How does a small helical protein grip a surface that is partly oily and partly charged? The target is a cytochrome b5 heme-binding domain-containing protein from the fungal group Leotiomyceta. Its site mixes aromatic rings, exposed backbone and charges of both signs, so a binder must cover nonpolar surface while finding partners for any polar groups it shields from water. All structures here are computed, and every statement about binding is a prediction from a modeled interface, not a measurement.

The target sequence is: MDYVEQRMAEQAARYTPRTLLPFDGRDGRQVYLAVRGRVFDVSSGRNFYGPGGPYENFAGRDASRGLACGSFDEDMLTKDLDGPLDTLADLGPDELEALQGWEERFSEKYDVVGRLVAVADFDAAAADSKSE

The starting binder, a 75-residue minibinder, is: SFLDDMAATLLKKIEAIRDKDPKKYAKAMAKLGTLQRMVNFYQQGGFTDNVPVSPEEFMQAMMKQAQSILEDVNQ

Modelled complex:
């Protein structure tokens, strides 16, 4: 598989909130986080996103709401890792503009390594492949 | 420094509500933990091209975090 094919396959990878969680920079792990459904490898900014860093709450998490609202509160993070993704449907124009700005910054600096999907959508696909 | 004094003042205010409102105490302590990591990062001058914010933007974020803590503890 050539370089281009490998990169396309990596960008097709799917993460749930639960399978994203281990990518928190601990034990030499990469630091991943999701913004608007895209999973970014932010490991080059480990001193900012990793353990002990100011944005450590987003490590291994869906950071969309927190970035949109400019908040690091635990309330910004997905509480039920096995439930649906945060739709952001309650966010106003100012928060969505801020989130777009962050998504642009992330796209400029970091590689996309996959997509964030709900556990139910991931499990439904797995159940279908096992039912014969 | 001012940032260290600010964090210490917020801790005192949070401790004052520990017995009165343990849920609010726990939330405010988590926010203070984040603020402490922000203050440490700022004082170490960690702003490189791999960090997506300027020192000025980050200072604003620290002040917003501090204000959020004050709002929680002042009810």
């Amino acid at each position: 598989m050539d370089y281009v094919e490998q990169r396309m396959a990596e960008q097709a990878a799917r993460y749930t909130p639960r399978t994203l969680l281990p990518f928190d920079g601990r034990d030499g792990r990469q630091v991943y986080l999701a913004v608007r459904g895209r999973v970014f490898d932010v490991s080059s900014g480990r001193n900012f996103y990793g353990p002990g860093g100011p944005y450590e709450n987003f490590a291994g998490r869906d950071a969309s709401r927190g970035l949109a609202c400019g908040s690091f509160d635990e309330d910004m993070l997905t509480k039920d890792l096995d439930g649906p993704l945060d739709t952001l449907a309650d966010l106003g124009p100012d928060e969505l503009e801020a989130l777009q700005g962050w998504e642009e910054r992330f796209s400029e600096k970091y590689d996309v390594v996959g997509r964030l999907v709900a556990v139910a959508d991931f499990d439904a696909a797995a159940a279908d492949s096992k039912s014969e | 420094s001012f940032l260290d004094d600010m964090a210490a003042t917020l801790l005192k205010k949070i401790e004052a509500i520990r017995d009165k409102d343990p849920k609010k105490y726990a939330k405010a302590m988590a926010k203070l933990g984040t603020l402490q990591r922000m203050v440490n990062f700022y004082q170490q001058g960690g702003f490189t091209d791999n960090v997506p914010v300027s020192p000025e933007e980050f200072m604003q974020a620290m002040m917003k975090q501090a204000q959020s803590i004050l709002e929680d503890v002042n009810q």

Each mutant is made from the working design, the best one so far, and compared with it.

## Neighbors on helix 2

What does R37M/M38G do to the starting binder? It is predicted to destabilize the complex greatly, and no reliable bound arrangement emerges. Binder R37 normally lies against target G52, G53 and E56, hydrogen bonding to the G53 backbone and forming a salt bridge with E56. Binder M38 covers target P54 and F72. Methionine cannot reproduce arginine's polar bonds, and glycine has no side chain for packing, so either loss could matter.

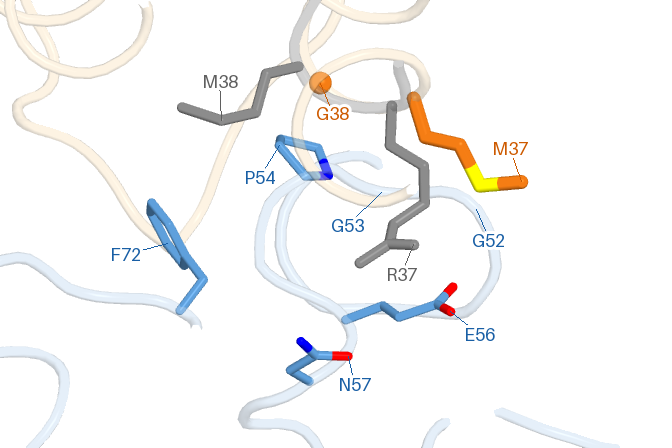
R37M/M38G is laid onto the earlier pose near target G53, P54, E56 and F72, with old side chains gray, new ones orange and target residues blue. These views use one predicted model apiece and draw its polar contacts as dashes; the text goes by what most predictions agree on, which may be fewer bonds.

## Positions 7 and 31

How does A7L/K31R fare? Predicted binding is improved, and this becomes the working design. Binder position 7, in helix 1, has no consistent target contact as either residue. On helix 2, R31 rests against target D73 and forms a salt bridge with it, just as lysine does. Arginine's broad guanidinium group may suit the carboxylate better, or leucine may support the fold, but the contacts do not explain the gain.

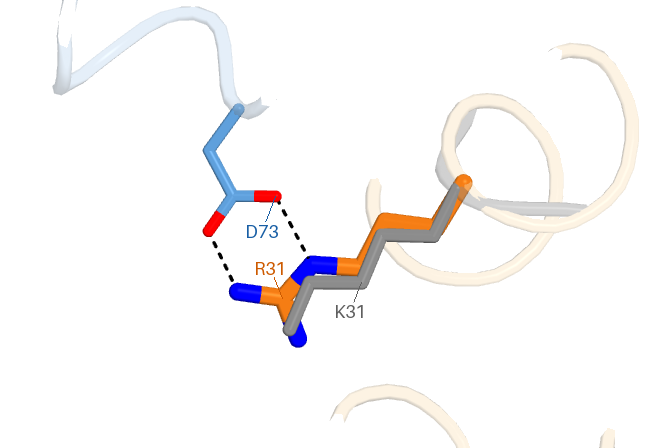
K31R is shown beside target D73.

## Three polar positions

What follows from R37N/D49N/E57G? The mutant is expected to be a much weaker binder, and the model cannot place it with confidence. Asparagine at binder position 37 is short and uncharged, probably a poor partner for target E56. Glycine in helix 3 cannot supply the salt bridge from binder E57 to target R105. Binder D49, in the loop between helices 2 and 3, bonds to target K109 through its backbone, which asparagine could in principle still do.

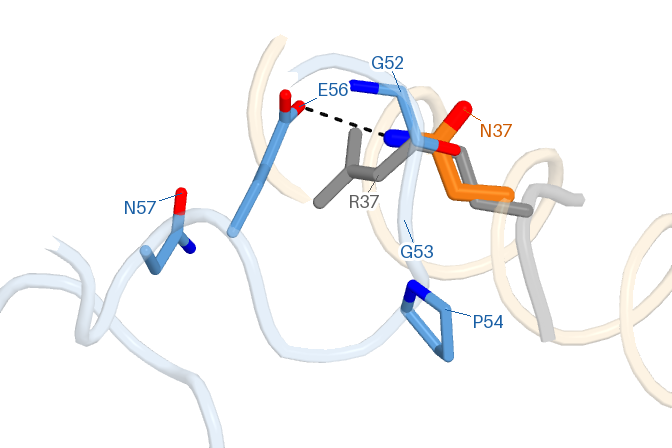
R37N is shown with target G52, G53, P54, E56 and N57.

## Two rings and a glutamine

What is the effect of F41L/P52Q/Q65V? It is predicted to impair binding severely, leaving no trustworthy pose. Binder F41, on helix 2, ordinarily sits against target N47, F48 and P54, while loop residue P52 meets target Y49, W102 and R105. Leucine gives up a flat aromatic face, and glutamine brings a polar amide to largely aromatic surroundings. These seem likelier causes than the change at binder Q65, which only grazes target F72.

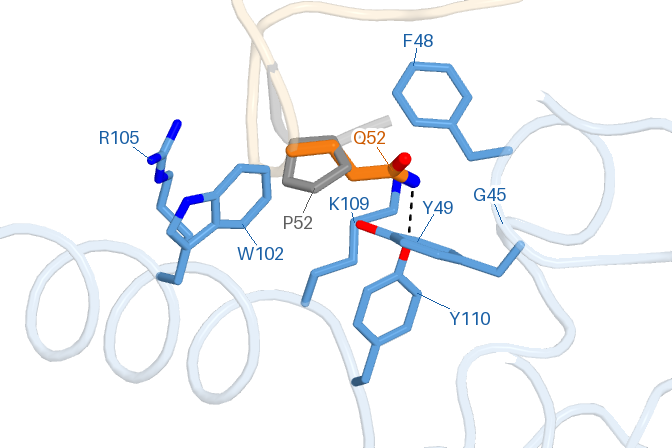
P52Q is shown among target F48, Y49, W102, R105, K109 and Y110.

## Tyrosines and a serine

Where does R37Y/N50S/K64Y lead? It gives a far poorer predicted binder, again without a dependable pose. Tyrosine cannot replace the charge that binder R37 offers target E56. Serine shortens binder N50, which hydrogen bonds to the backbone of target S44, and the other tyrosine displaces binder K64 on helix 3, a donor to the target C69 backbone. Every replacement of R37 so far accompanies a large drop, though never as a lone mutation.

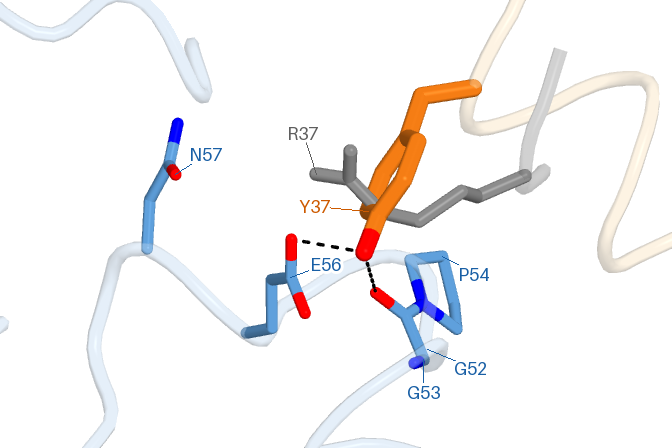
R37Y is shown near target G52, G53, P54, E56 and N57.

## Positions 31 and 64

What about R31Y/K64R? Predicted binding is sharply reduced. Binder Y31 still touches target D73, but a neutral hydrogen bond replaces the salt bridge. Binder R64 merely brushes target G70, without lysine's bond to the C69 backbone. Although arginine keeps the charge, its wider tip may fit that backbone less well. The two effects cannot be separated here.

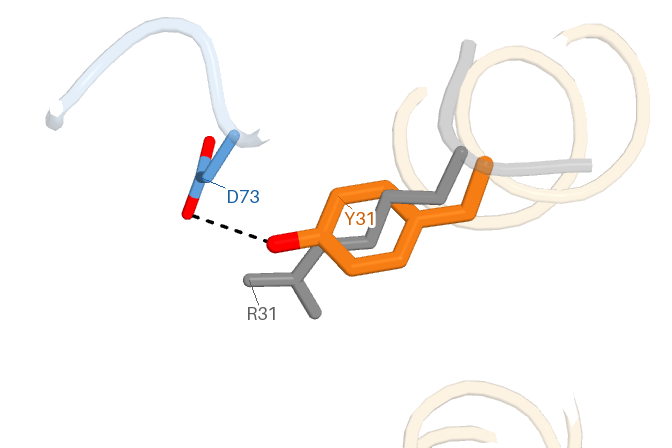
R31Y is shown next to target D73.

## Glutamines and a leucine

How does the complex respond to R31Q/P52L/A61Q? The set is predicted to stabilize it, and all three mutations enter the working design. Binder L52 keeps the backbone bond to target R105 and, in place of Y49 and W102, lies against F106, K109 and Y110 as well as R105. Leucine plausibly suits this patch of rings and long side-chain stems. On helix 3, binder Q61 hydrogen bonds to target Y55, where alanine has no lasting contact.

Binder Q31 holds target D73 by a hydrogen bond alone, so a salt bridge there is not required for a gain. Elsewhere, binder T34 and R37 acquire hydrogen bonds to target N57, while binder D49 loses its bond to target K109. No single mutation can claim the credit.

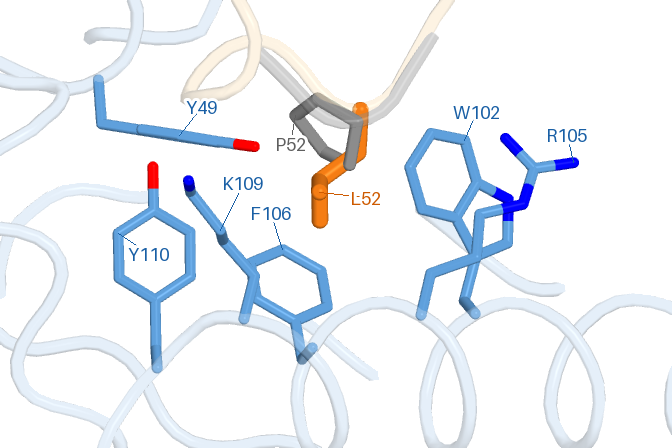
P52L is shown with target Y49, W102, R105, F106, K109 and Y110.

## Along helix 2

What comes of A26K/Q31R/L32Y? The mutant is expected to be a weaker binder. Binder R31 regains the salt bridge with target D73, but binder K27 loses its own bridge to that aspartate, so one pairing may simply replace another. Binder positions 26 and 32 stay clear of the target before and after. A new bond from binder K64 to the target G70 backbone evidently does not compensate.

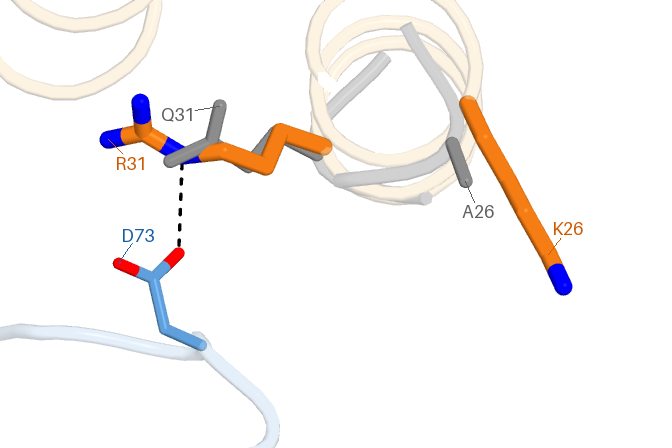
Q31R and A26K are shown with target D73.

## Positions 31, 42 and 62

How does Q31R/Y42F/M62I compare? It is a poorer predicted binder. Again binder R31 pairs with target D73 as binder K27 lets go. Binder Q61 gains contact with target F72, but binder R37 loses its hydrogen bond to target N57. Binder positions 42 and 62 make no regular target contact, so any effect from them is presumably indirect, perhaps through helix packing.

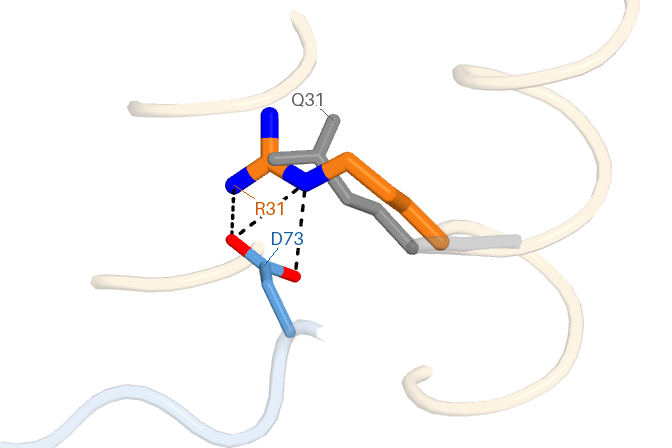
Q31R is shown facing target D73.

## The loop and helix 3

What happens with V51K/Q61N/K64R? It is predicted to destabilize the complex considerably. Binder V51 packs against target F48, whereas lysine leaves that ring and only skims target K109, a like charge. Binder N61 preserves the bond to target Y55, but R64 again lacks the bond to the target C69 backbone. Binder L52 picks up target W102, and binder K27 loses target D73. Uncovering F48 is one plausible cost.

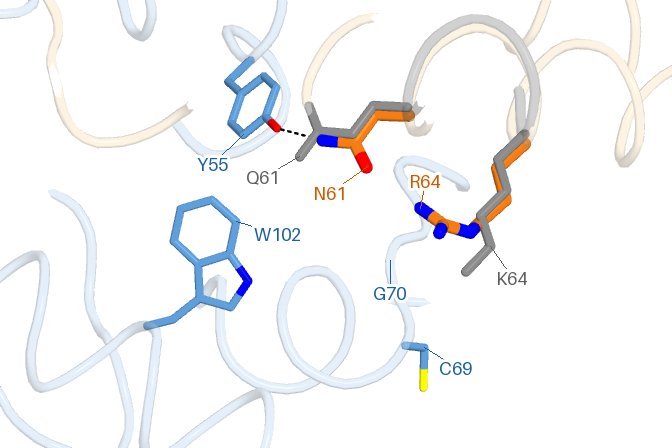
Q61N and K64R are shown with target Y55, C69, G70 and W102.

## Three nonpolar replacements

What does T34I/L52M/E57W bring? Predicted binding is greatly reduced. Binder I34 still meets target F72 but has no hydroxyl for target N57. Binder M52 covers the same residues as leucine, without the backbone bond to target R105. Binder W57 touches target W102 at the price of the R105 salt bridge. Bonds from binder K27 and Q31 to target D73, and from binder Q61 to target Y55, also vanish. Nonpolar contact seems a poor exchange for these polar links.

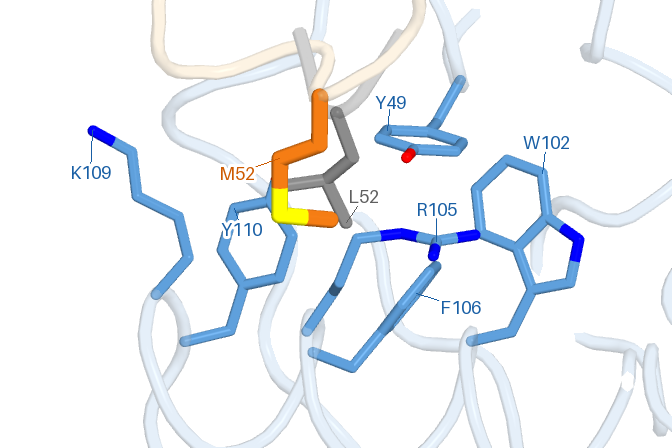
L52M is shown among target Y49, W102, R105, F106, K109 and Y110.

## Along helix 3

And E57R/K64M/Q65M? This is expected to be a far weaker binder. Reversing the charge at binder position 57 removes the salt bridge with target R105 and probably introduces repulsion. Binder M64 cannot donate a side-chain hydrogen bond to target C69, and binder V53 loses touch with target W102. Binder M65 does settle against target F72, apparently too little to offset the losses.

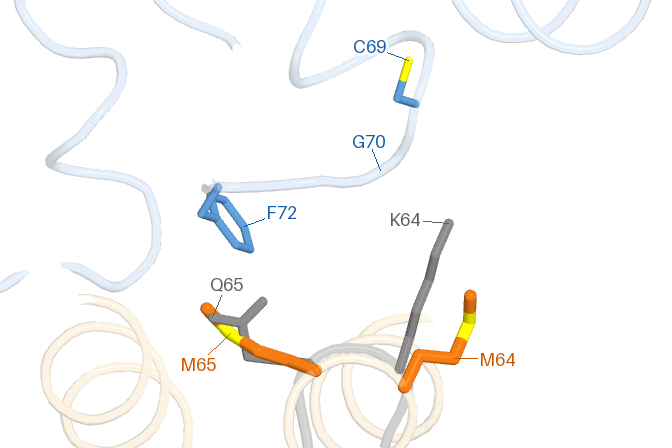
K64M and Q65M are shown near target C69, G70 and F72.

## Positions 26 and 31

How does A26K/Q31R behave without L32Y? It too is predicted to impair binding, so the tyrosine is not needed for a decline. Binder R31 bridges to target D73 and K26 makes no lasting contact, while binder T34 and R37 both lose their hydrogen bonds to target N57. A small shift of helix 2 could account for this, though either mutation might cause it.

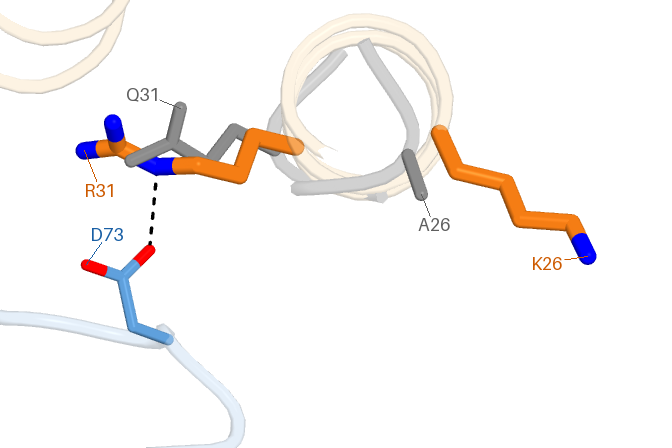
Q31R and A26K are shown alongside target D73.

## Positions 52, 58 and 64

What results from L52V/F58A/K64R? The mutant is a much poorer predicted binder. Binder V52 retains leucine's contacts and adds target W102. On helix 3, however, binder A58 no longer reaches target F48 and P54, which phenylalanine covers, and R64 lacks the bond to target C69. Binder F47 and V53 gain contact with target F48 and Y55 respectively, while binder T34 loses target N57. A gap left by alanine may contribute to the drop.

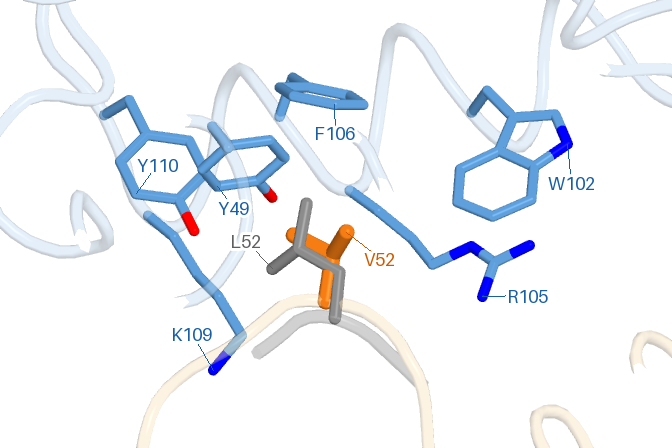
L52V is shown with target Y49, W102, R105, F106, K109 and Y110.

## Positions 31, 42 and 58

What does Q31R/Y42F/F58L do? It is predicted to improve binding and becomes the working design. Binder R31 bridges to target D73, F42 stays off the target, and L58 only lightly touches target F48 and P54. Binder V53 and Q61 now pack against target Y55, and binder D49 recovers its backbone bond to target K109. Binder K27 and T34 lose their links to target D73 and N57.

This mutant differs from Q31R/Y42F/M62I only at positions 58 and 62, so the advantage comes from having L58, keeping M62, or both. Leucine may let nearby residues settle closer while filling more space than alanine.

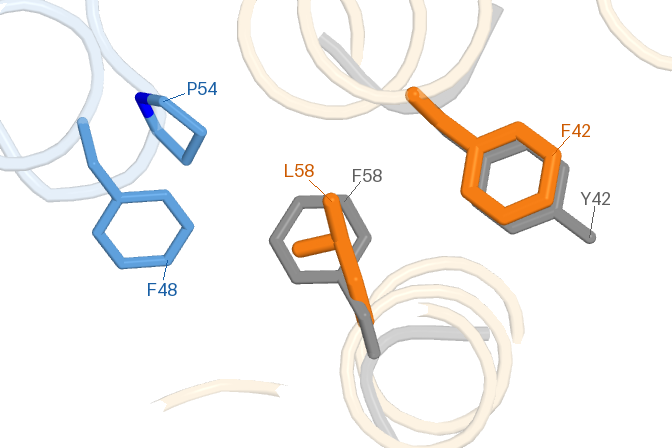
F58L and Y42F are shown with target F48 and P54.

## Three conservative swaps

What is the outcome of R18K/V51I/K64R? Predicted binding is essentially unchanged, and the working design stays. Binder position 18, in helix 1, remains away from the target. Binder I51 keeps target F48 and adds G45. By now binder K64 only grazes target C69 and G70, which may be why arginine, with no sustained contact, is tolerated here.

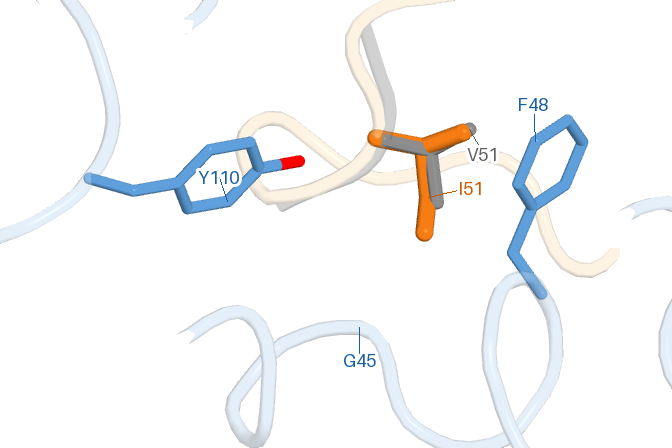
V51I is shown near target G45, F48 and Y110.

## The resulting design

Which design comes out best? It carries A7L/K31R/Y42F/P52L/F58L/A61Q relative to the start, has a confidently modeled interface, and is expected to be a far stronger binder.

Its sequence is: SFLDDMLATLLKKIEAIRDKDPKKYAKAMARLGTLQRMVNFFQQGGFTDNVLVSPEELMQQMMKQAQSILEDVNQ

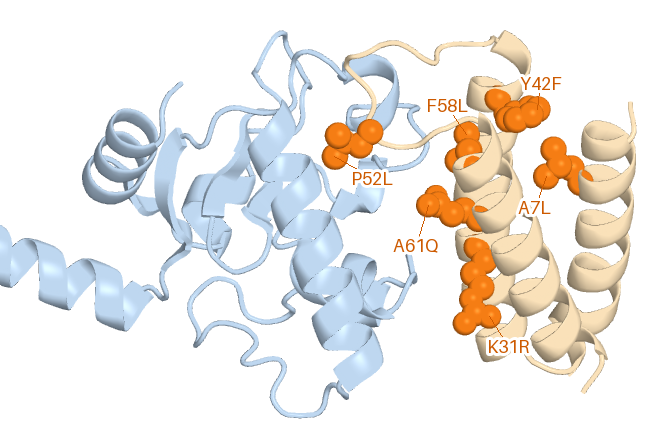
The final complex shows the target in pale blue and the binder in pale orange, with side chains that differ from the start as orange spheres.

What does this target want from a binder? The predictions favor a nonpolar center, with binder T34, M38 and F41 covering target F72, P54 and F48. In the loop, they favor aliphatic side chains: valine or isoleucine at 51 against target F48, leucine at 52 against F106, K109 and Y110, and valine at 53 against F48, Y55 and W102. Binder residues 49, 50 and 52 add backbone hydrogen bonds, and leucine serves at 58.

Around this center, they favor binder R37 for target E56, N57 and the G53 backbone, binder E57 for target R105, and binder Q61 for target Y55. Position 31 can meet target D73 with arginine or glutamine, depending on the surrounding sequence.

The changes to avoid are replacing R37 or E57, stripping position 38 or 58 to a tiny residue, putting lysine at 51 or glutamine at 52, and altering K64 while it bonds to the target backbone. Each of these occurs only alongside other mutations, so the warnings are inferences from combined predicted effects.